# Designing a nanobody against a KEOPS complex subunit

A methionine flanked by two leucines marks a β-strand in this KEOPS complex subunit from Thermoprotei. That strand and a nearby helix form the site approached by the binder, a nanobody. All structures and binding effects here are computed, and only experiments could confirm them.

Target sequence: MKAKVTLMLKFRSAKEALTVSSALKPDNLFVKENMRIIQYVKGDLLIVDVEVYGVNDAVGTLKNTVDEILAHIKSIEKVFEKLETV

Starting nanobody: EVQLVESGGGLVRAGGSLRLSCAASLRGGVVILGPMGWFRQDPGKEREFVAAIDMLDGDTSYPDSVKGRFTISKDNARNAVYLQMNNLKPEDTAVYYCAVFLNGSYSSGEYGYWGQGTQVTVSS

This is the structural model for those sequences.
Amino acid sequence: MKAKVTLMLKFRSAKEALTVSSALKPDNLFVKENMRIIQYVKGDLLIVDVEVYGVNDAVGTLKNTVDEILAHIKSIEKVFEKLETV
Amino acid sequence: EVQLVESGGGLVRAGGSLRLSCAASLRGGVVILGPMGWFRQDPGKEREFVAAIDMLDGDTSYPDSVKGRFTISKDNARNAVYLQMNNLKPEDTAVYYCAVFLNGSYSSGEYGYWGQGTQVTVSS
């Protein structure tokens, strides 16, 4: 079974996109067997490609991973809000 | 969490038109790039794929039952899809669901995300 999704987030600047991308690096995400996660920045956009393959519930696994990624992004945004004293 | 919100359903006479709208809402302003679209279902019947559009490249897909009558379109800025339904027939009566198709199959199986649905009723 195979499932995939591409997520795109737009930030206020390329600097912000790169900063969030660095904070979201793969060591902050679960890396599971039969899953590929690729993230990159294009201008002010953070793009995250997630593909799950070779498991029975690829769609369910993909949905759980998307929820985790979104939760991590929200946590990163909260840290930036606290640091936004400039 | 992905939330899909449908609107535009209602009651229309046969031969009439309706336009359905669906917007995907994700936290943090996240946009999904990939196939989005519609399926429909009446009570006691199997789901029927209605239309899909790839949010990245704009490729569309329709079953023969609606081809030429229904047109799907997208607005990436709003993370939305629209279904223009023309020349409606009583057999088009169903609950219409907006969906994100994660498994690459439109005709059956597990879709990824879908909404609460909007009722379309076509009277004679």

Residues are numbered sequentially along each chain, rather than by an antibody scheme. At the start, the binder's CDR1 loop makes backbone hydrogen bonds from V31 to target M8 and from L33 to target T6, while V30 rests against target L9 and L70. In CDR3, L102 bonds to the backbone of target K4, and Y113 lies against target K63.

Every mutation is in the binder. Each design is built on and compared with the current lead, initially the starting nanobody.

## Design 1: G28M

Problem: What does replacing a CDR1 glycine with methionine do?

Solution: The modelled interaction stays about the same. Neither G28 nor M28 keeps a lasting contact with the target, so the added hydrophobic side chain seems to find no partner. The current lead stands.

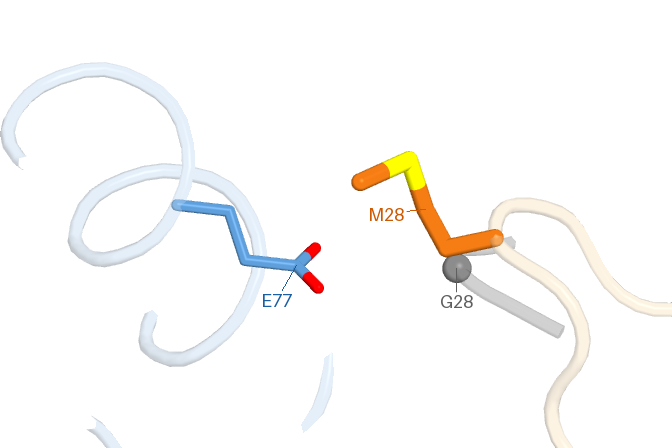
G28M near target E77, with the old side chain in gray, the new one in orange and target residues in blue. Only one of the repeated predictions is pictured each time, with dashes for its possible hydrogen bonds; a bond that most other predictions lack is treated as absent in the text.

## Design 2: L33N/L102R

Problem: What happens when leucines in CDR1 and CDR3 become asparagine and arginine?

Solution: The modelled interaction gets far weaker, and no reliable pose emerges. In the current lead, L33 covers target T6 and M8, while L102 nestles against target V5, V59 and L62. Polar replacements probably suit these largely nonpolar surfaces poorly, though their effects cannot be separated. Both leucines stay.

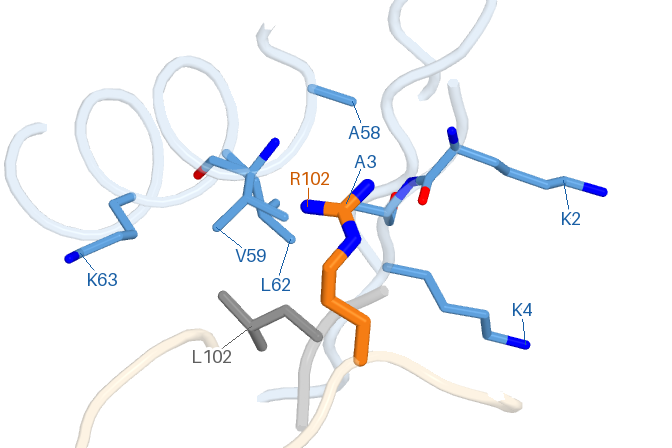
L102R overlaid on the earlier pose, near target K4, V59, L62 and K63.

## Design 3: R27Y/E110I

Problem: How does the binder fare with tyrosine and isoleucine replacing charged residues in CDR1 and CDR3?

Solution: The modelled interaction gets weaker. Before the change, R27 has no persistent partner and E110 leans on target V59. Isoleucine might seem a natural neighbor for valine, but the variant cannot be placed with confidence, leaving the cause unclear. Neither mutation is kept.

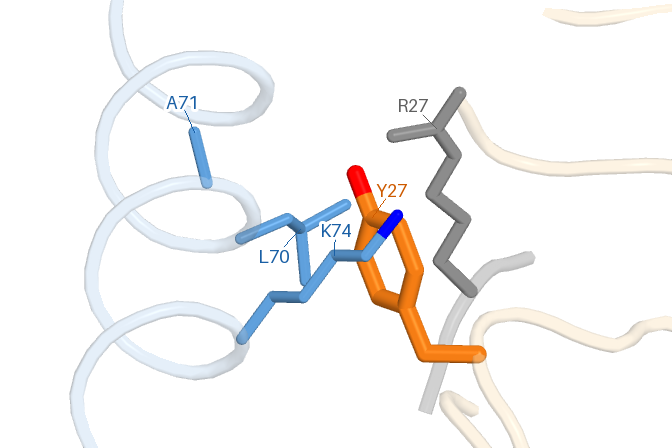
R27Y with target L70, A71 and K74.

## Design 4: G34A

Problem: What does one added methyl group in CDR1 do?

Solution: It makes the modelled interaction stronger. G34 has no stable contact, whereas A34 grazes target V5. Elsewhere, binder L33 loses its packing on target M8, and binder E110 comes near the similarly charged target D57. These shifts hardly explain the gain; alanine may instead help by restricting the backbone's flexibility. This design becomes the current lead.

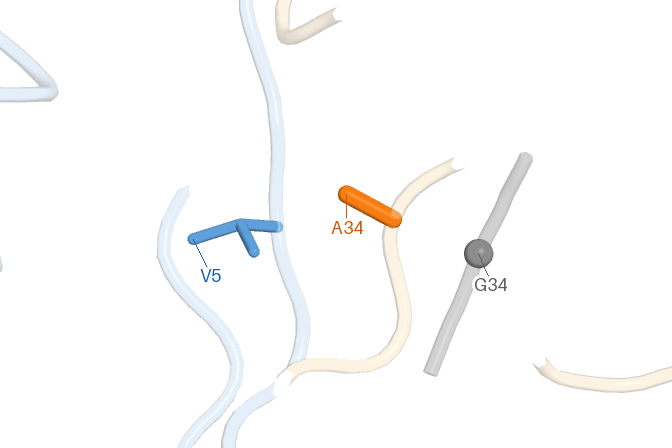
G34A beside target V5.

## Design 5: V31Q/E110D

Problem: What follows from glutamine in CDR1 together with a shorter acidic side chain in CDR3?

Solution: The modelled interaction gets stronger. Like valine, Q31 bonds to the backbone of target M8 and packs against that residue. Like glutamate, D110 rests on target V59 near D57. The unchanged contacts offer no explanation, and neither mutation can take sole credit. Both join G34A in the current lead.

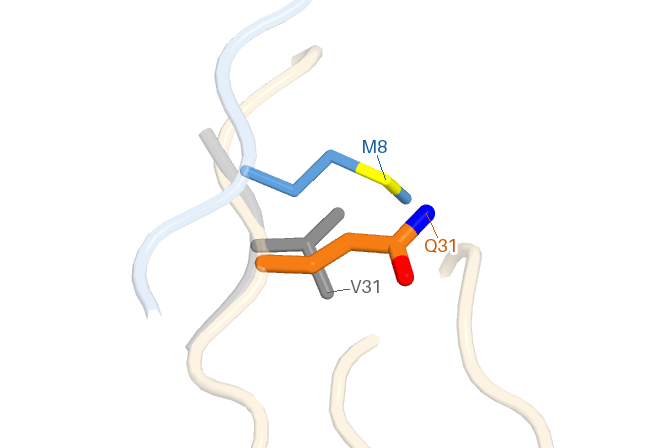
V31Q beside target M8.

## Design 6: L102D

Problem: How does aspartate compare with leucine at this CDR3 position?

Solution: The modelled interaction becomes much weaker, with no dependable pose. In the current lead, L102 bonds to the backbone of target K4 and packs against V5, V59, L62 and K63, spanning strand and helix. A short, charged side chain probably cannot fill that space and is costly to remove from water. Leucine stays.

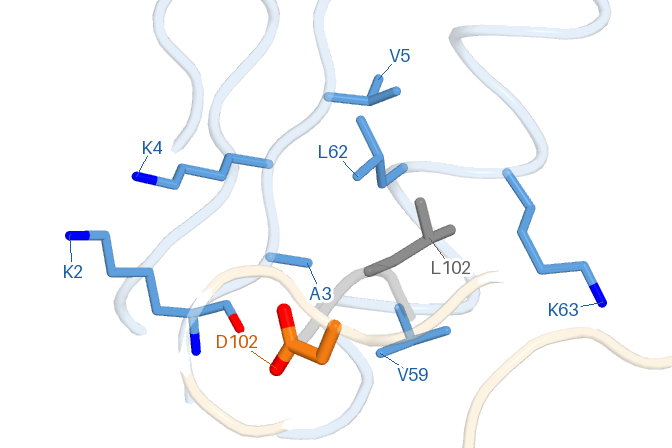
L102D overlaid on the earlier pose, among target V5, V59, L62 and K63.

## Design 7: I32F/L102R

Problem: What is the effect of phenylalanine in CDR1 combined with arginine in CDR3?

Solution: A far weaker modelled interaction results, and the binder's placement is uncertain. In the current lead, I32 only brushes target V5, T6 and L7, while L102 sits against the hydrophobic patch. Since aspartate there also fares badly, losing leucine plausibly matters more than the sign of the charge, though F32 may contribute. The pair is dropped.

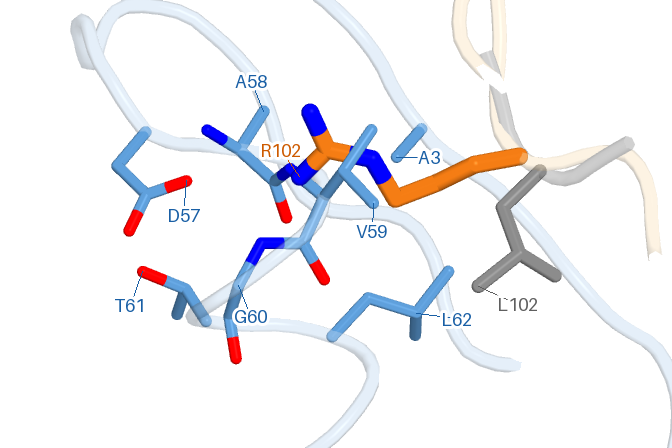
L102R overlaid on the earlier pose, near target D57, V59 and L62.

## Design 8: L26F/A34L

Problem: What happens when two hydrophobic CDR1 side chains grow larger?

Solution: The modelled interaction gets much weaker, and no trustworthy pose is found. In the current lead, L26 lightly touches target L70, and A34 now sits against target V5. A space that suits a methyl group may be too tight for leucine, but F26 could also be responsible. Neither is retained.

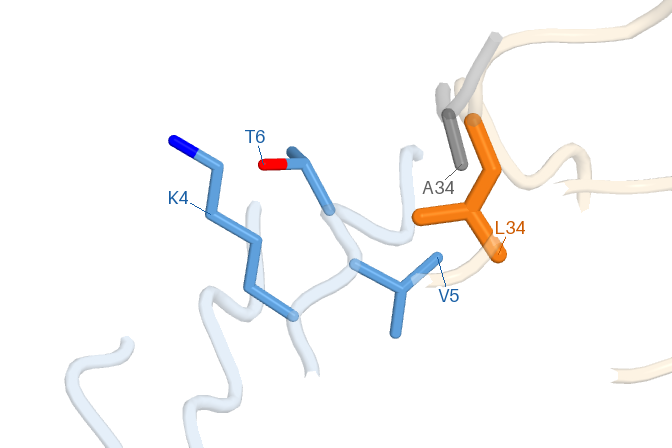
A34L overlaid on the earlier pose, beside target K4, V5 and T6.

## Design 9: G29L

Problem: What does leucine do in place of this CDR1 glycine?

Solution: It leaves the modelled interaction far weaker. G29 in the current lead makes a backbone hydrogen bond with target K10; L29 lacks that bond and merely skims target M8. Glycine can adopt backbone angles unfavorable to other residues, which may let the loop reach the strand here. Glycine stays.

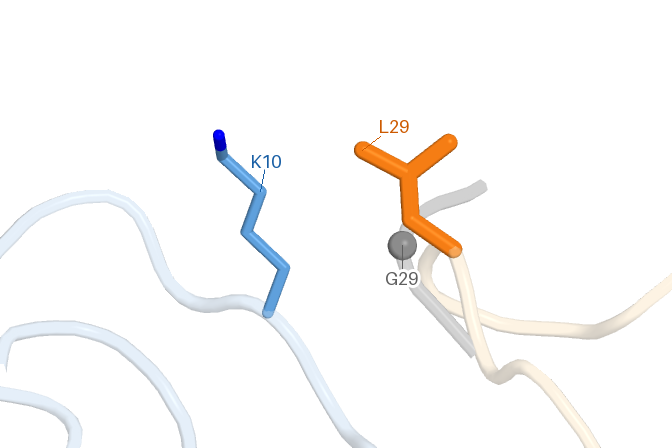
G29L near target K10.

## Design 10: I32F/D110V

Problem: How does phenylalanine in CDR1 fare alongside valine in CDR3?

Solution: The modelled interaction gets far weaker. Where I32 only brushes the strand, F32 presses against target L7 and V66. V110 keeps the contact with target V59 while removing the like-charge pairing with D57, and binder R27 gains packing on target E77. These changes look favorable, so they do not account for the result. The current lead holds.

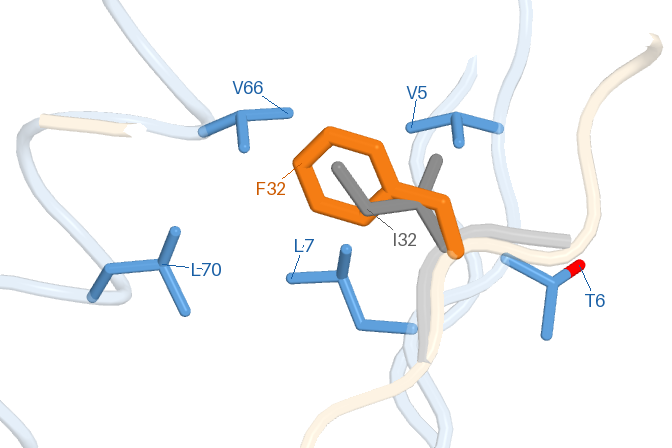
I32F among target V5, T6, L7, V66 and L70.

## Design 11: R27V/L102G

Problem: What comes of shortening a side chain in CDR1 and removing one in CDR3?

Solution: The modelled interaction is much weaker, with no convincing pose. R27 in the current lead forms a salt bridge with target E77, which valine cannot make. Glycine, meanwhile, has no side chain to replace L102 against target V5, V59, L62 and K63. Either loss could matter, and both mutations are discarded.

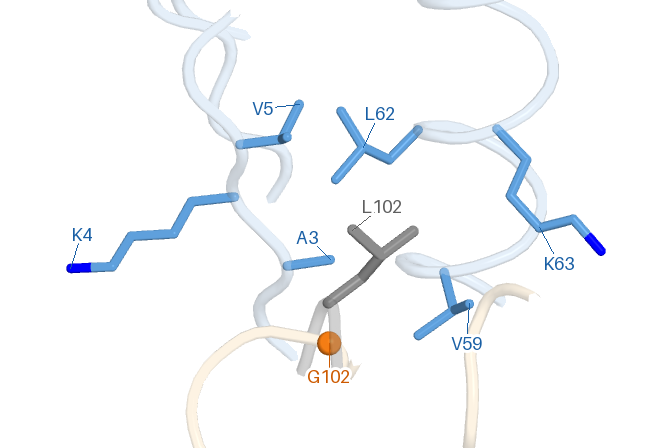
L102G overlaid on the earlier pose, near target V5, V59, L62 and K63.

## Design 12: I32F/D110N

Problem: What if phenylalanine in CDR1 is paired with asparagine in CDR3?

Solution: The modelled interaction gets far weaker. F32 turns light contacts into packing on target V5 and L7 and reaches V66, while N110 stays on target V59 without the charge near D57. Every design containing F32 fares badly, suggesting that the ring strains the fit. It is never tested alone, however, and losing D110 could also matter. The pair is set aside.

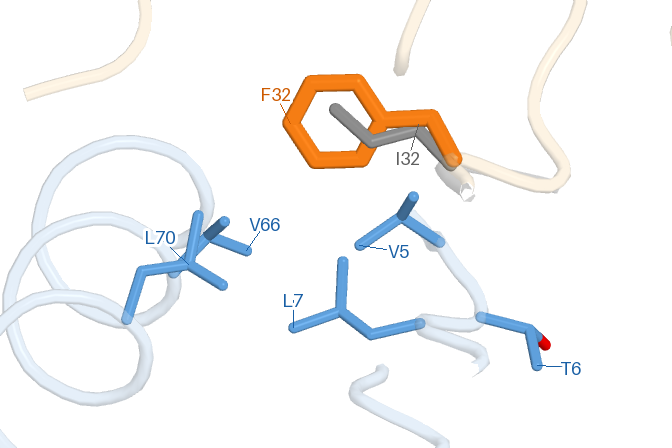
I32F with target V5, L7 and V66.

## Design 13: Y113L

Problem: What changes when a CDR3 tyrosine becomes leucine?

Solution: The modelled interaction becomes far weaker, and the pose is unresolved. In the current lead, Y113 lies against target K63. A flat aromatic ring can cover a lysine's long side chain, and leucine probably cannot reproduce that fit; it also lacks the hydroxyl. Tyrosine stays.

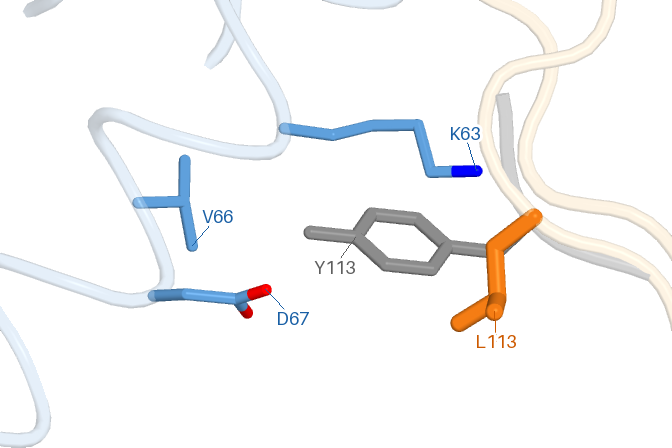
Y113L overlaid on the earlier pose, near target K63, V66 and D67.

## Design 14: R27K

Problem: What is the effect of exchanging one positive residue for another in CDR1?

Solution: The modelled interaction gets much weaker. R27 pairs with target E77, whereas K27 ends up near the positive target K74. Binder V30 gains packing on target L70, but binder G29 loses its bond to target K10 and binder N103 leaves target V59. Arginine's longer reach and forked hydrogen-bonding tip appear to matter beyond charge alone, and it is retained.

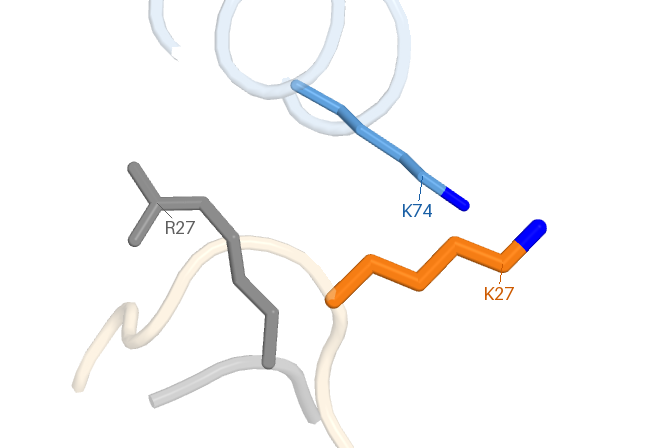
R27K near target K74, with the old binder overlaid on the new pose.

## Design 15: N103S/Y111A

Problem: How do two smaller side chains in CDR3 affect the complex?

Solution: The modelled interaction gets stronger. N103 rests on target V59, whereas S103 hydrogen-bonds to the backbone of target K2. Position 111 only grazes V59, before and after. Binder R27 gains a bond to the backbone of target K10, and binder Y113 gains packing on target D67. Binder Q31 stops packing on target M8, and binder D110 no longer contacts target D57 or V59.

The smaller residues may let the loops settle more favorably, though neither is tested alone. Both enter the current lead.

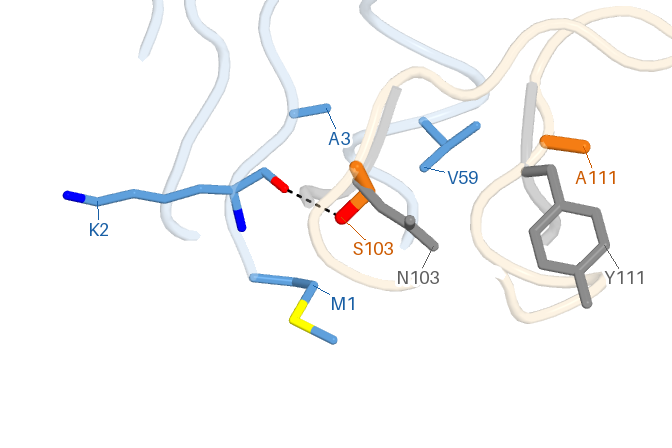
N103S/Y111A with target M1, K2, A3 and V59.

## Design 16: I32L

Problem: What does swapping isoleucine for its isomer do in CDR1?

Solution: The modelled interaction is essentially unchanged. I32 now packs on target L7, while L32 rests on V5 instead, and binder Q31 regains its packing on target M8. One hydrophobic contact seems to substitute for another. The current lead keeps isoleucine.

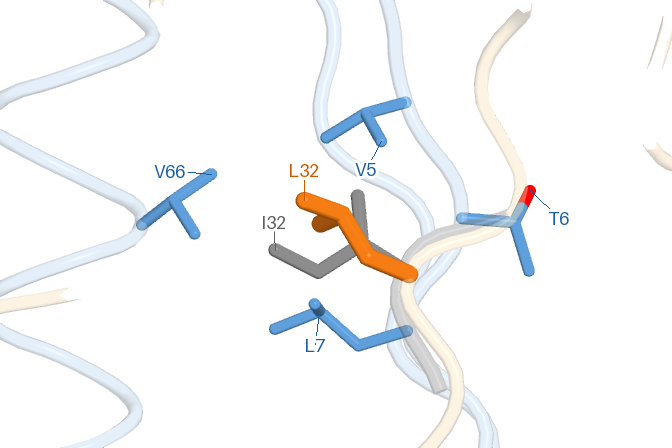
I32L among target V5, T6, L7 and V66.

## The resulting nanobody

Design 15 is the best overall, carrying V31Q/G34A/N103S/Y111A/E110D. Its modelled interaction is far stronger than the starting nanobody's, and its interface is predicted with confidence.

Final sequence: EVQLVESGGGLVRAGGSLRLSCAASLRGGVQILAPMGWFRQDPGKEREFVAAIDMLDGDTSYPDSVKGRFTISKDNARNAVYLQMNNLKPEDTAVYYCAVFLSGSYSSGDAGYWGQGTQVTVSS

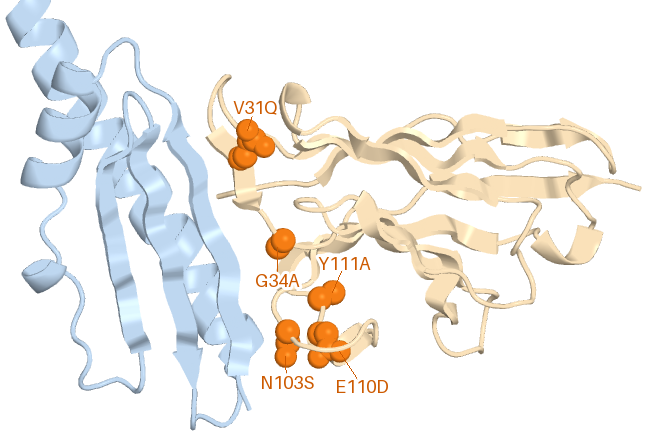
The final complex, with the target in pale blue, the binder in pale orange and side chains that differ from the start as orange spheres.

## What this target wants

The predictions favor a binder that follows the target's strand. Binder G29, Q31, L33 and L102 make backbone hydrogen bonds with target K10, M8, T6 and K4, respectively, and S103 reaches the backbone of K2. Medium-sized aliphatic residues pack alongside: binder V30 on target L9, I32 on L7, and L33 on T6 and M8. Leucine serves about equally well at binder position 32.

Against the helix, the predictions favor three binder side chains. L102 covers target V59, L62 and K63 as well as the strand's V5. R27 forms a salt bridge with target E77 and bonds to the backbone of K10. Y113 packs against target K63 and D67, hydrogen-bonding to D67 and to the backbone of K63.

Glycine is preferred at binder position 29 and alanine at 34, while V31Q/E110D and N103S/Y111A are supported only as pairs. The predictions argue against a charge or glycine at 102, lysine at 27, and leucine at 29 or 113. On evidence from combined mutations only, they also discourage extra bulk at 26, 32 or 34, asparagine at 33, and removing the acid at 110.